Substitutions in an antibody Fv modelled against an enterococcal LXG domain-containing protein

The starting design is an antibody Fv that lies across a largely helical, acidic face of an LXG domain-containing protein from Enterococcus. All structures and binding outcomes described here are calculated by computer rather than measured.

Target sequence: MLTDDLKKIIELLLKVNRLYENKIFDASEILELKENTEGMYTELSNLKNTINTLNSMESKDAEELVSSFVGLYSDLNMIIDNVTEVKEFLVQGFPNMERIYEEQTGKKLDS

Starting design: VH: EVQLLESGGGLVQPGGSLRLSCAASGFKIRFRDMAWVRQAPGKGLEWVSLLIYEGDDTYYADSVKGRFTISRDNSKNTLFLQMNRLRVEDTAVYFCVRVRLGPTKSFLLWGRGTLVTVSS VL: DIQMTQSPSTLSASVGDRVTMTCRASQTIIVDLAWYQQKPGKAPKLLIYQAFRLESGIPSRFSGSGSGTEFTLTISSLQPDDVATYYCQQYYSGPTFGLGTKVEIK

Predicted starting complex, target first:
Amino acid sequence: MLTDDLKKIIELLLKVNRLYENKIFDASEILELKENTEGMYTELSNLKNTINTLNSMESKDAEELVSSFVGLYSDLNMIIDNVTEVKEFLVQGFPNMERIYEEQTGKKLDS
Amino acid sequence: EVQLLESGGGLVQPGGSLRLSCAASGFKIRFRDMAWVRQAPGKGLEWVSLLIYEGDDTYYADSVKGRFTISRDNSKNTLFLQMNRLRVEDTAVYFCVRVRLGPTKSFLLWGRGTLVTVSS
Amino acid sequence: DIQMTQSPSTLSASVGDRVTMTCRASQTIIVDLAWYQQKPGKAPKLLIYQAFRLESGIPSRFSGSGSGTEFTLTISSLQPDDVATYYCQQYYSGPTFGLGTKVEIK
Repeated sequence: MLTDDLKKIIELLLKVNRLYENKIFDASEILELKENTEGMYTELSNLKNTINTLNSMESKDAEELVSSFVGLYSDLNMIIDNVTEVKEFLVQGFPNMERIYEEQTGKKLDS
Repeated sequence: EVQLLESGGGLVQPGGSLRLSCAASGFKIRFRDMAWVRQAPGKGLEWVSLLIYEGDDTYYADSVKGRFTISRDNSKNTLFLQMNRLRVEDTAVYFCVRVRLGPTKSFLLWGRGTLVTVSS
Repeated sequence: DIQMTQSPSTLSASVGDRVTMTCRASQTIIVDLAWYQQKPGKAPKLLIYQAFRLESGIPSRFSGSGSGTEFTLTISSLQPDDVATYYCQQYYSGPTFGLGTKVEIK
């Protein structure tokens, strides 16, 4: 998953929320998502640098190996943190999405 | 304005019980990992308990396991710590903490704390 | 449990000095380490996470480094507002804290 895709997902969820008159997600949930994913592009730039270092490694340098693996560990954790925040943001909208479906169709989602 | 506000501290005798509350505002605790951390007077920080949002998994420090219970009421947006069979060494300021979601389990947001004194 | 050993226990320096303090873990925690600042009578405040990443809103004079078992917090130019006790904390497993480094101005 690329940062551009994750950013696009966020943009599309917010666009859909505006289509539904902001009834899926509230302003505090949107603000919290923006704050919690604020550094995402910087984090993926770090991953790209780590990949470039690994790709260009030609000699046995234990210090470079350790720093690259530690950097990758940290970069992957930041990616997982950001994906988790987007997933939980989506989860917060489900009760309202279910309510909207029931209001528009007269049917319940649980079947 | 995101904040955490603890209450329910006070003076209690050894063997007694107290229930601490932590009211959250500006976010929903239903979707967050939460923790309690304590600090004895003049001492360092000690993690007490963790509640993982997914599955309501609970974890405790060995020093409190079996005596303390972390829980929450999502409708009141409030975290709790039930403390039973209190000992003098449980005397501390107790902080409510919001934990970062994901593998980076740093303690992001702290309440101001509530003092529990266990004394005869 | 993973023990966290901080040193020194107390550190005195002048305004403008570069200040360093260390944290050692009893086993590798990779970079699963956070640094907190606590002023008397106040709650701790997160400064650094993942050993080297600066929390939003924290002044850039704070920095962290290290991996594995040895970690350092640095204040590049000590300010009066930096008088506090600093704690490291690992979250690789059940969280544990160091005993703190108290920073004073001479």

Numbering is sequential along each chain; H: and L: mark the antibody's heavy and light chains, and target residues have no prefix. Heavy-chain residues H:K28, H:R32 and H:R98 form salt bridges among E29, E32 and E85, while the CDR-H3 loop rests along the helix from N77 to E88. The light chain covers V70, Y73, S74, D75 and M78.

The first trial, H:R100->S/L:F52->T, is predicted to bind worse than the start. H:R100 only grazes D81 and L:F52 lies against S74, and neither smaller replacement keeps a steady contact. Lost packing or lost positive charge could be responsible, and the starting design stays.

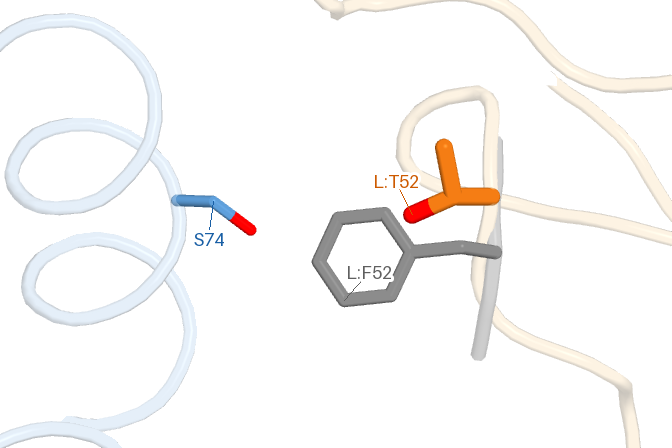
L:F52->T beside target S74, with the old side chain in gray, the new one in orange and target residues in blue. Here and below, any dashes link polar atoms that lie close in one sampled model; a bond that most other predictions lack is treated as absent in the text.

L:Y92->F ranks about level with the start and is not kept. Either ring merely brushes Y73, so the hydroxyl seems to contribute little.

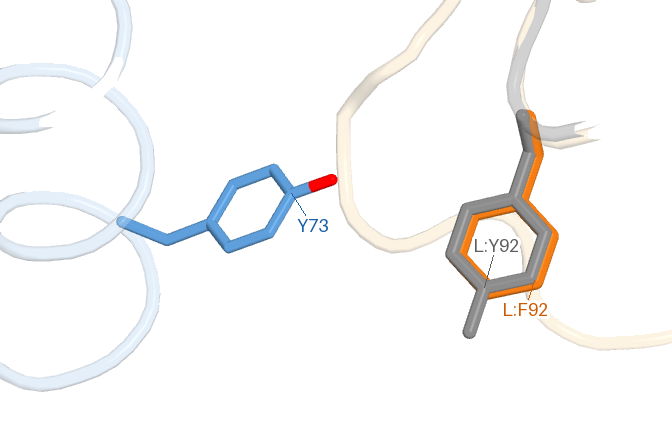
L:Y92->F beside target Y73.

With H:Y53->W, predicted binding is again essentially unchanged, and the start is retained. The tyrosine packs against E88 and hydrogen-bonds to it, whereas tryptophan only skims E88 and V91. A new salt bridge from H:R32 to E88 may offset the loss.

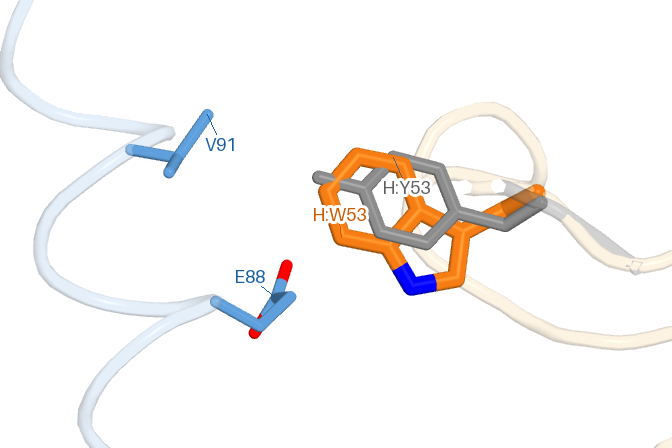
H:Y53->W with target E88 and V91.

The calculation favors H:F27->L/H:P103->T, which becomes the best design so far. Position H:27 hardly reaches E32 with either side chain. At H:103, proline packs against N77, I80 and D81; threonine still packs on the first two and adds hydrogen bonds to N77 and D81, although H:T104 loses its backbone bond to D81. A small hydroxyl-bearing residue plausibly suits this polar patch, but the pair is not tested separately.

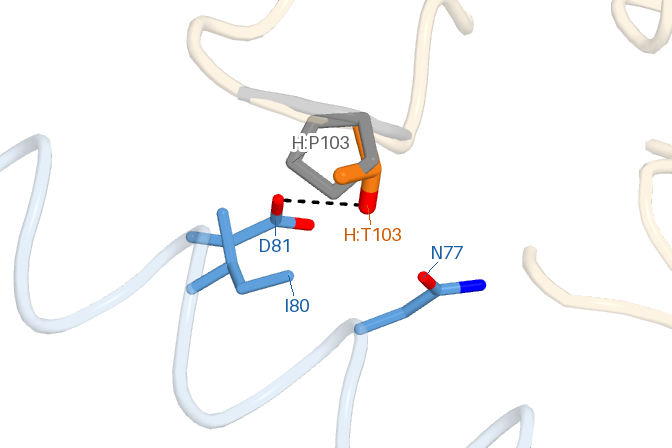
H:P103->T with target N77, I80 and D81.

H:Y53->N ranks higher still and is carried forward. Asparagine keeps the hydrogen bond to E88 without the ring's packing, and L:Y49 gains contact with E43. Since tryptophan brought no gain, a compact polar group appears to serve better here than aromatic bulk.

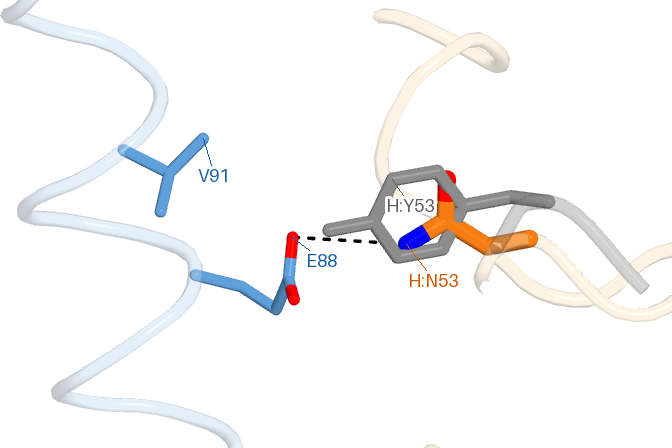
H:Y53->N with target E88 and V91.

H:L101->S/L:R53->L is predicted to bind far worse and is dropped. Serine trades the leucine's packing on T84, E85 and E88 for hydrogen bonds to the two glutamates. On the light chain, leucine packs on M78 and E43 but cannot reproduce the arginine's salt bridge to D75 or its hydrogen bonds to S74 and the E43 backbone.

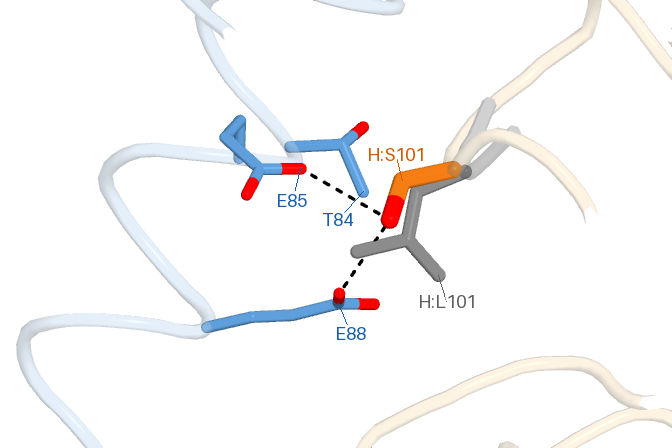
H:L101->S with target T84, E85 and E88.

On its own, L:R53->G also ranks far below the best design so far and is discarded. Glycine holds none of the arginine's contacts, and distant salt bridges from H:K28 to D26 and H:R32 to E85 disappear too. The arginine thus looks like an anchor, and its removal could account for the preceding result as well.

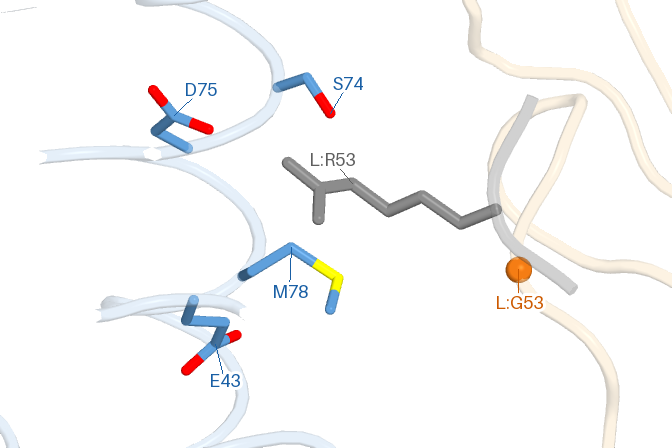
L:R53->G with target E43, S74, D75 and M78.

H:R98->G/L:Y49->K/L:Q50->Y is strongly disfavored by the calculation and is not adopted. Beforehand, H:R98 pairs with E32 and E85 and bonds to N36, while L:Y49 and L:Q50 pack on M78 and hydrogen-bond to E43 and S74, respectively. The variant cannot be placed on the target with confidence, so its new contacts are unknown and no one substitution can be blamed.

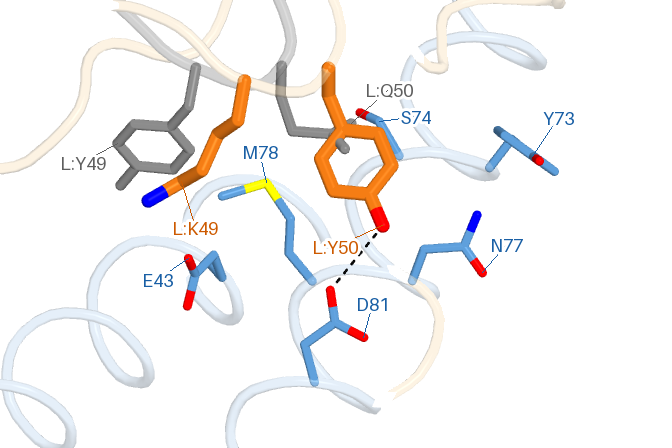
L:Q50->Y and L:Y49->K with target E43, Y73, S74, N77, M78 and D81.

H:F31->L/L:F52->Y ranks lower and is set aside. Leucine rests on Q92 as phenylalanine does, tyrosine exchanges packing on S74 for a hydrogen bond, and H:K28 loses its salt bridge to D26. These modest shifts do not clearly explain the decline.

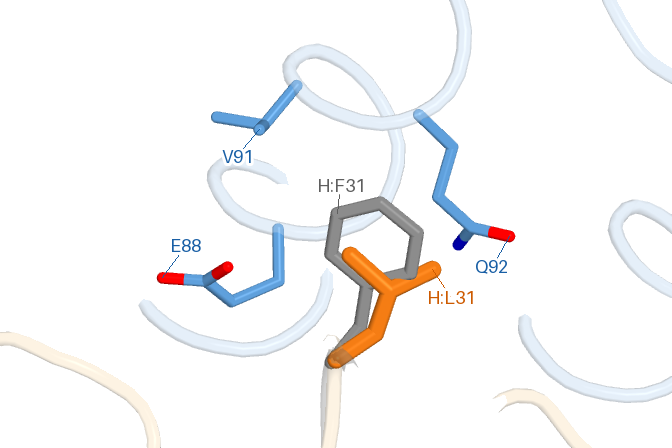
H:F31->L with target E88, V91 and Q92.

H:F31->R/H:L108->R/L:V31->T is predicted to bind better and takes over as the best design so far. H:R31 leaves Q92 to pair with E88 and pack on V91, despite the like charge of K87 nearby. H:R108 hydrogen-bonds to N36, where leucine made no steady contact, while H:R98 gives up N36 and E85. L:T31 loosens the valine's packing on V70 and Y73. Added positive charge probably suits this acidic surface, though the three effects cannot be separated.

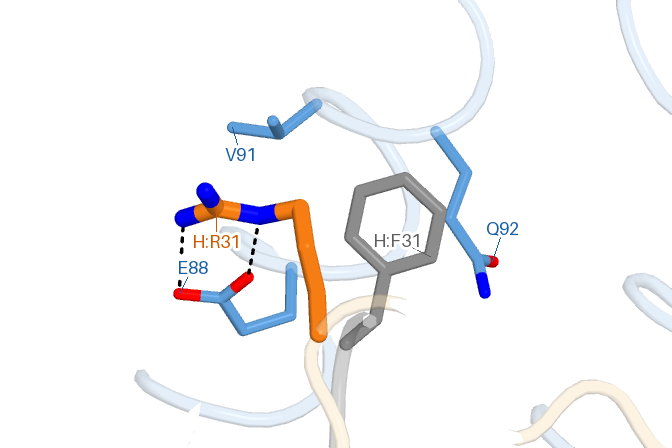
H:F31->R with target E88, V91 and Q92.

The design falls far down the ranking with H:R31->K/H:R98->L/L:Y49->N, which is rejected. Lysine retains the charge but scarcely reaches E88, leucine loses the salt bridge to E32, and asparagine loses E43 and most of the contact with M78. H:R100, which by now pairs with E43, lets go of it. Any of these losses could contribute.

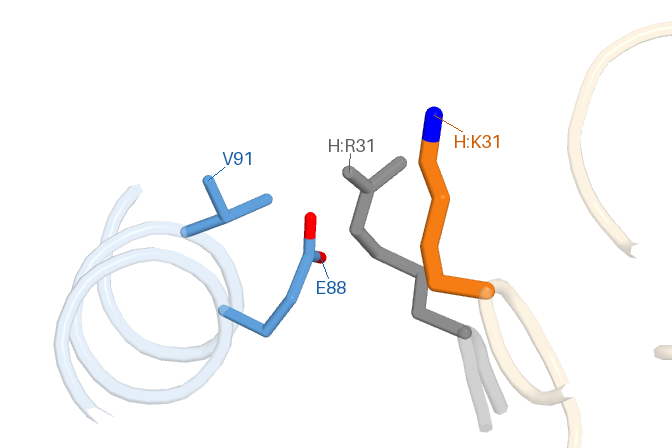
H:R31->K with target E88 and V91.

For L:D32->W, the prediction is much worse binding, so the aspartate stays. Both side chains pack against Y73 and hydrogen-bond to it, and the only loss elsewhere is the packing of L:Y49 on E43. The contacts do not explain so large an effect, although the bulky indole may crowd its neighbors.

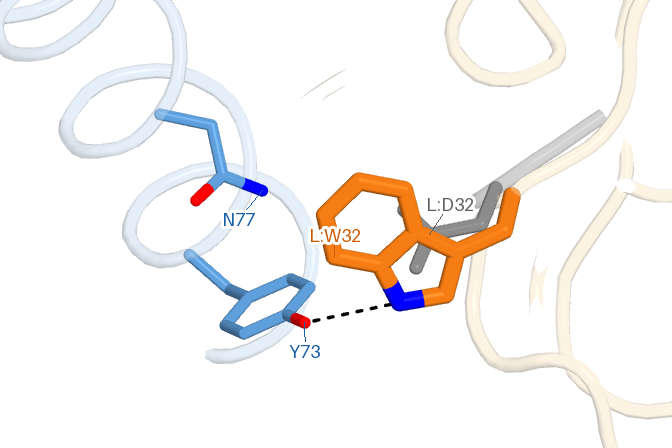
L:D32->W with target Y73 and N77.

The calculation disfavors H:R100->W/H:L101->R/H:T103->L, and it is not kept. Tryptophan replaces salt bridges to E43 and D81 with a hydrogen bond to D81 and packing on N36. H:R101 packs only on T84 and forms no salt bridge, despite the adjacent glutamates. H:L103 preserves the threonine's packing and backbone bond but lacks its side-chain hydrogen bonds. Positive charge seems to help only where it can reach a partner.

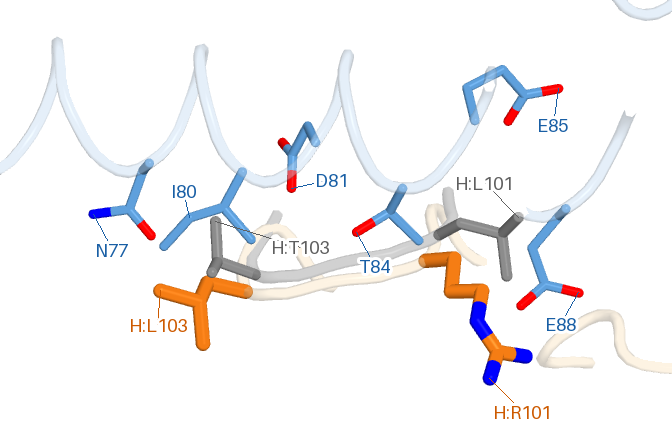
H:L101->R and H:T103->L with target N77, I80, D81, T84, E85 and E88.

H:L101->I/L:Q50->P ranks much lower and is also left behind. Isoleucine covers the same T84, E85 and E88 as leucine. Proline loses the glutamine's hydrogen bond to S74 and most of its packing on M78, and both L:Y49 and L:R53 release E43. This suggests a disturbed CDR-L2 loop, though a cost from isoleucine is not excluded.

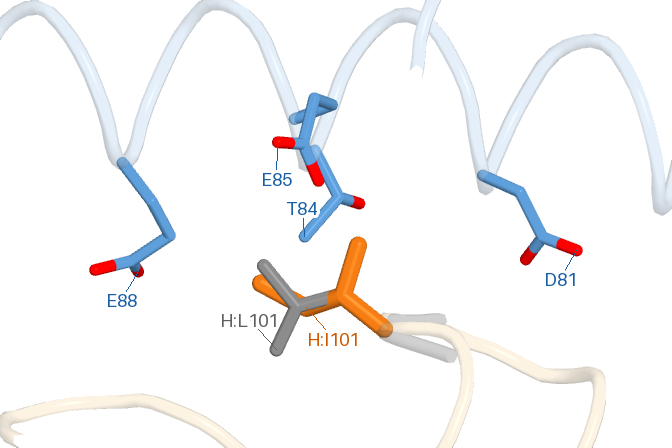
H:L101->I with target D81, T84, E85 and E88.

H:K28->H/H:R32->N/L:Y49->M is predicted to bind far worse and is not taken up. Histidine still lies on E29 but forfeits the salt bridges to D26 and E29, and asparagine swaps the bridge to E85 for a hydrogen bond to E32. Methionine keeps M78 but loses E43. With H:R31 and H:R100 each losing a salt bridge too, a thinned charge network is a likely cause.

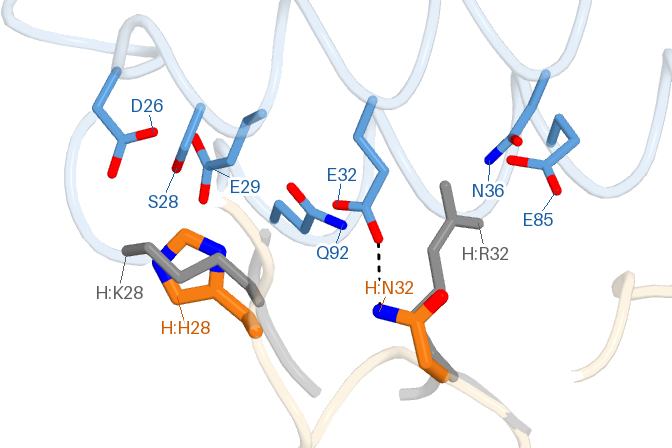
H:K28->H and H:R32->N with target D26, E29, E32 and E85.

The best design overall carries H:F27->L/H:F31->R/H:Y53->N/H:P103->T/H:L108->R/L:V31->T. It ranks far above the start, and its interface is predicted with confidence.

Final design: VH: EVQLLESGGGLVQPGGSLRLSCAASGLKIRRRDMAWVRQAPGKGLEWVSLLINEGDDTYYADSVKGRFTISRDNSKNTLFLQMNRLRVEDTAVYFCVRVRLGTTKSFRLWGRGTLVTVSS VL: DIQMTQSPSTLSASVGDRVTMTCRASQTIITDLAWYQQKPGKAPKLLIYQAFRLESGIPSRFSGSGSGTEFTLTISSLQPDDVATYYCQQYYSGPTFGLGTKVEIK

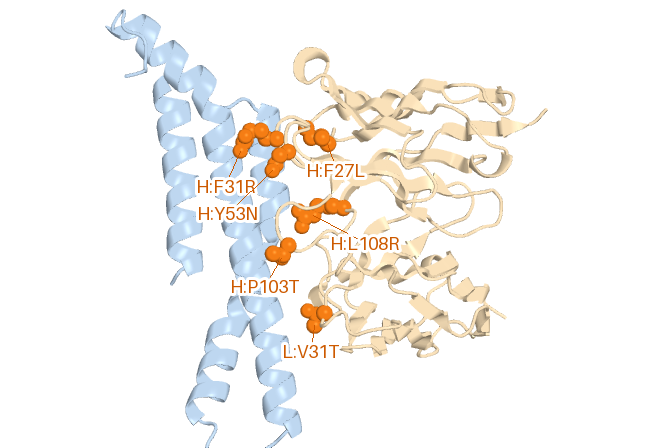
The whole final complex, with the target in pale blue, the binder in pale orange and side chains that differ from the start as orange spheres.

For this target, the predictions favor long basic side chains that reach its carboxylates. The clearest case is L:R53, which pairs with D75 while also engaging S74, M78 and the E43 backbone. Evidence from combined substitutions supports H:K28 at D26 and E29, H:R31 at E88, H:R32 at E85, H:R98 at E32 and H:R100 at E43 and D81, with H:R108 bonding to N36.

Around these charges, the favored design places small polar residues at H:53, H:103 and H:104, the last two bonding to D81, and a leucine at H:101 against T84, E85 and E88. On the light chain, L:Y49 and L:Q50 combine hydrogen bonding with packing on M78, and L:F52 rests on S74. The predictions argue against removing the arginine at L:53 or putting tryptophan at L:32 and, less directly, against neutralizing the heavy chain's salt bridges or replacing L:Y49, L:Q50 or L:F52.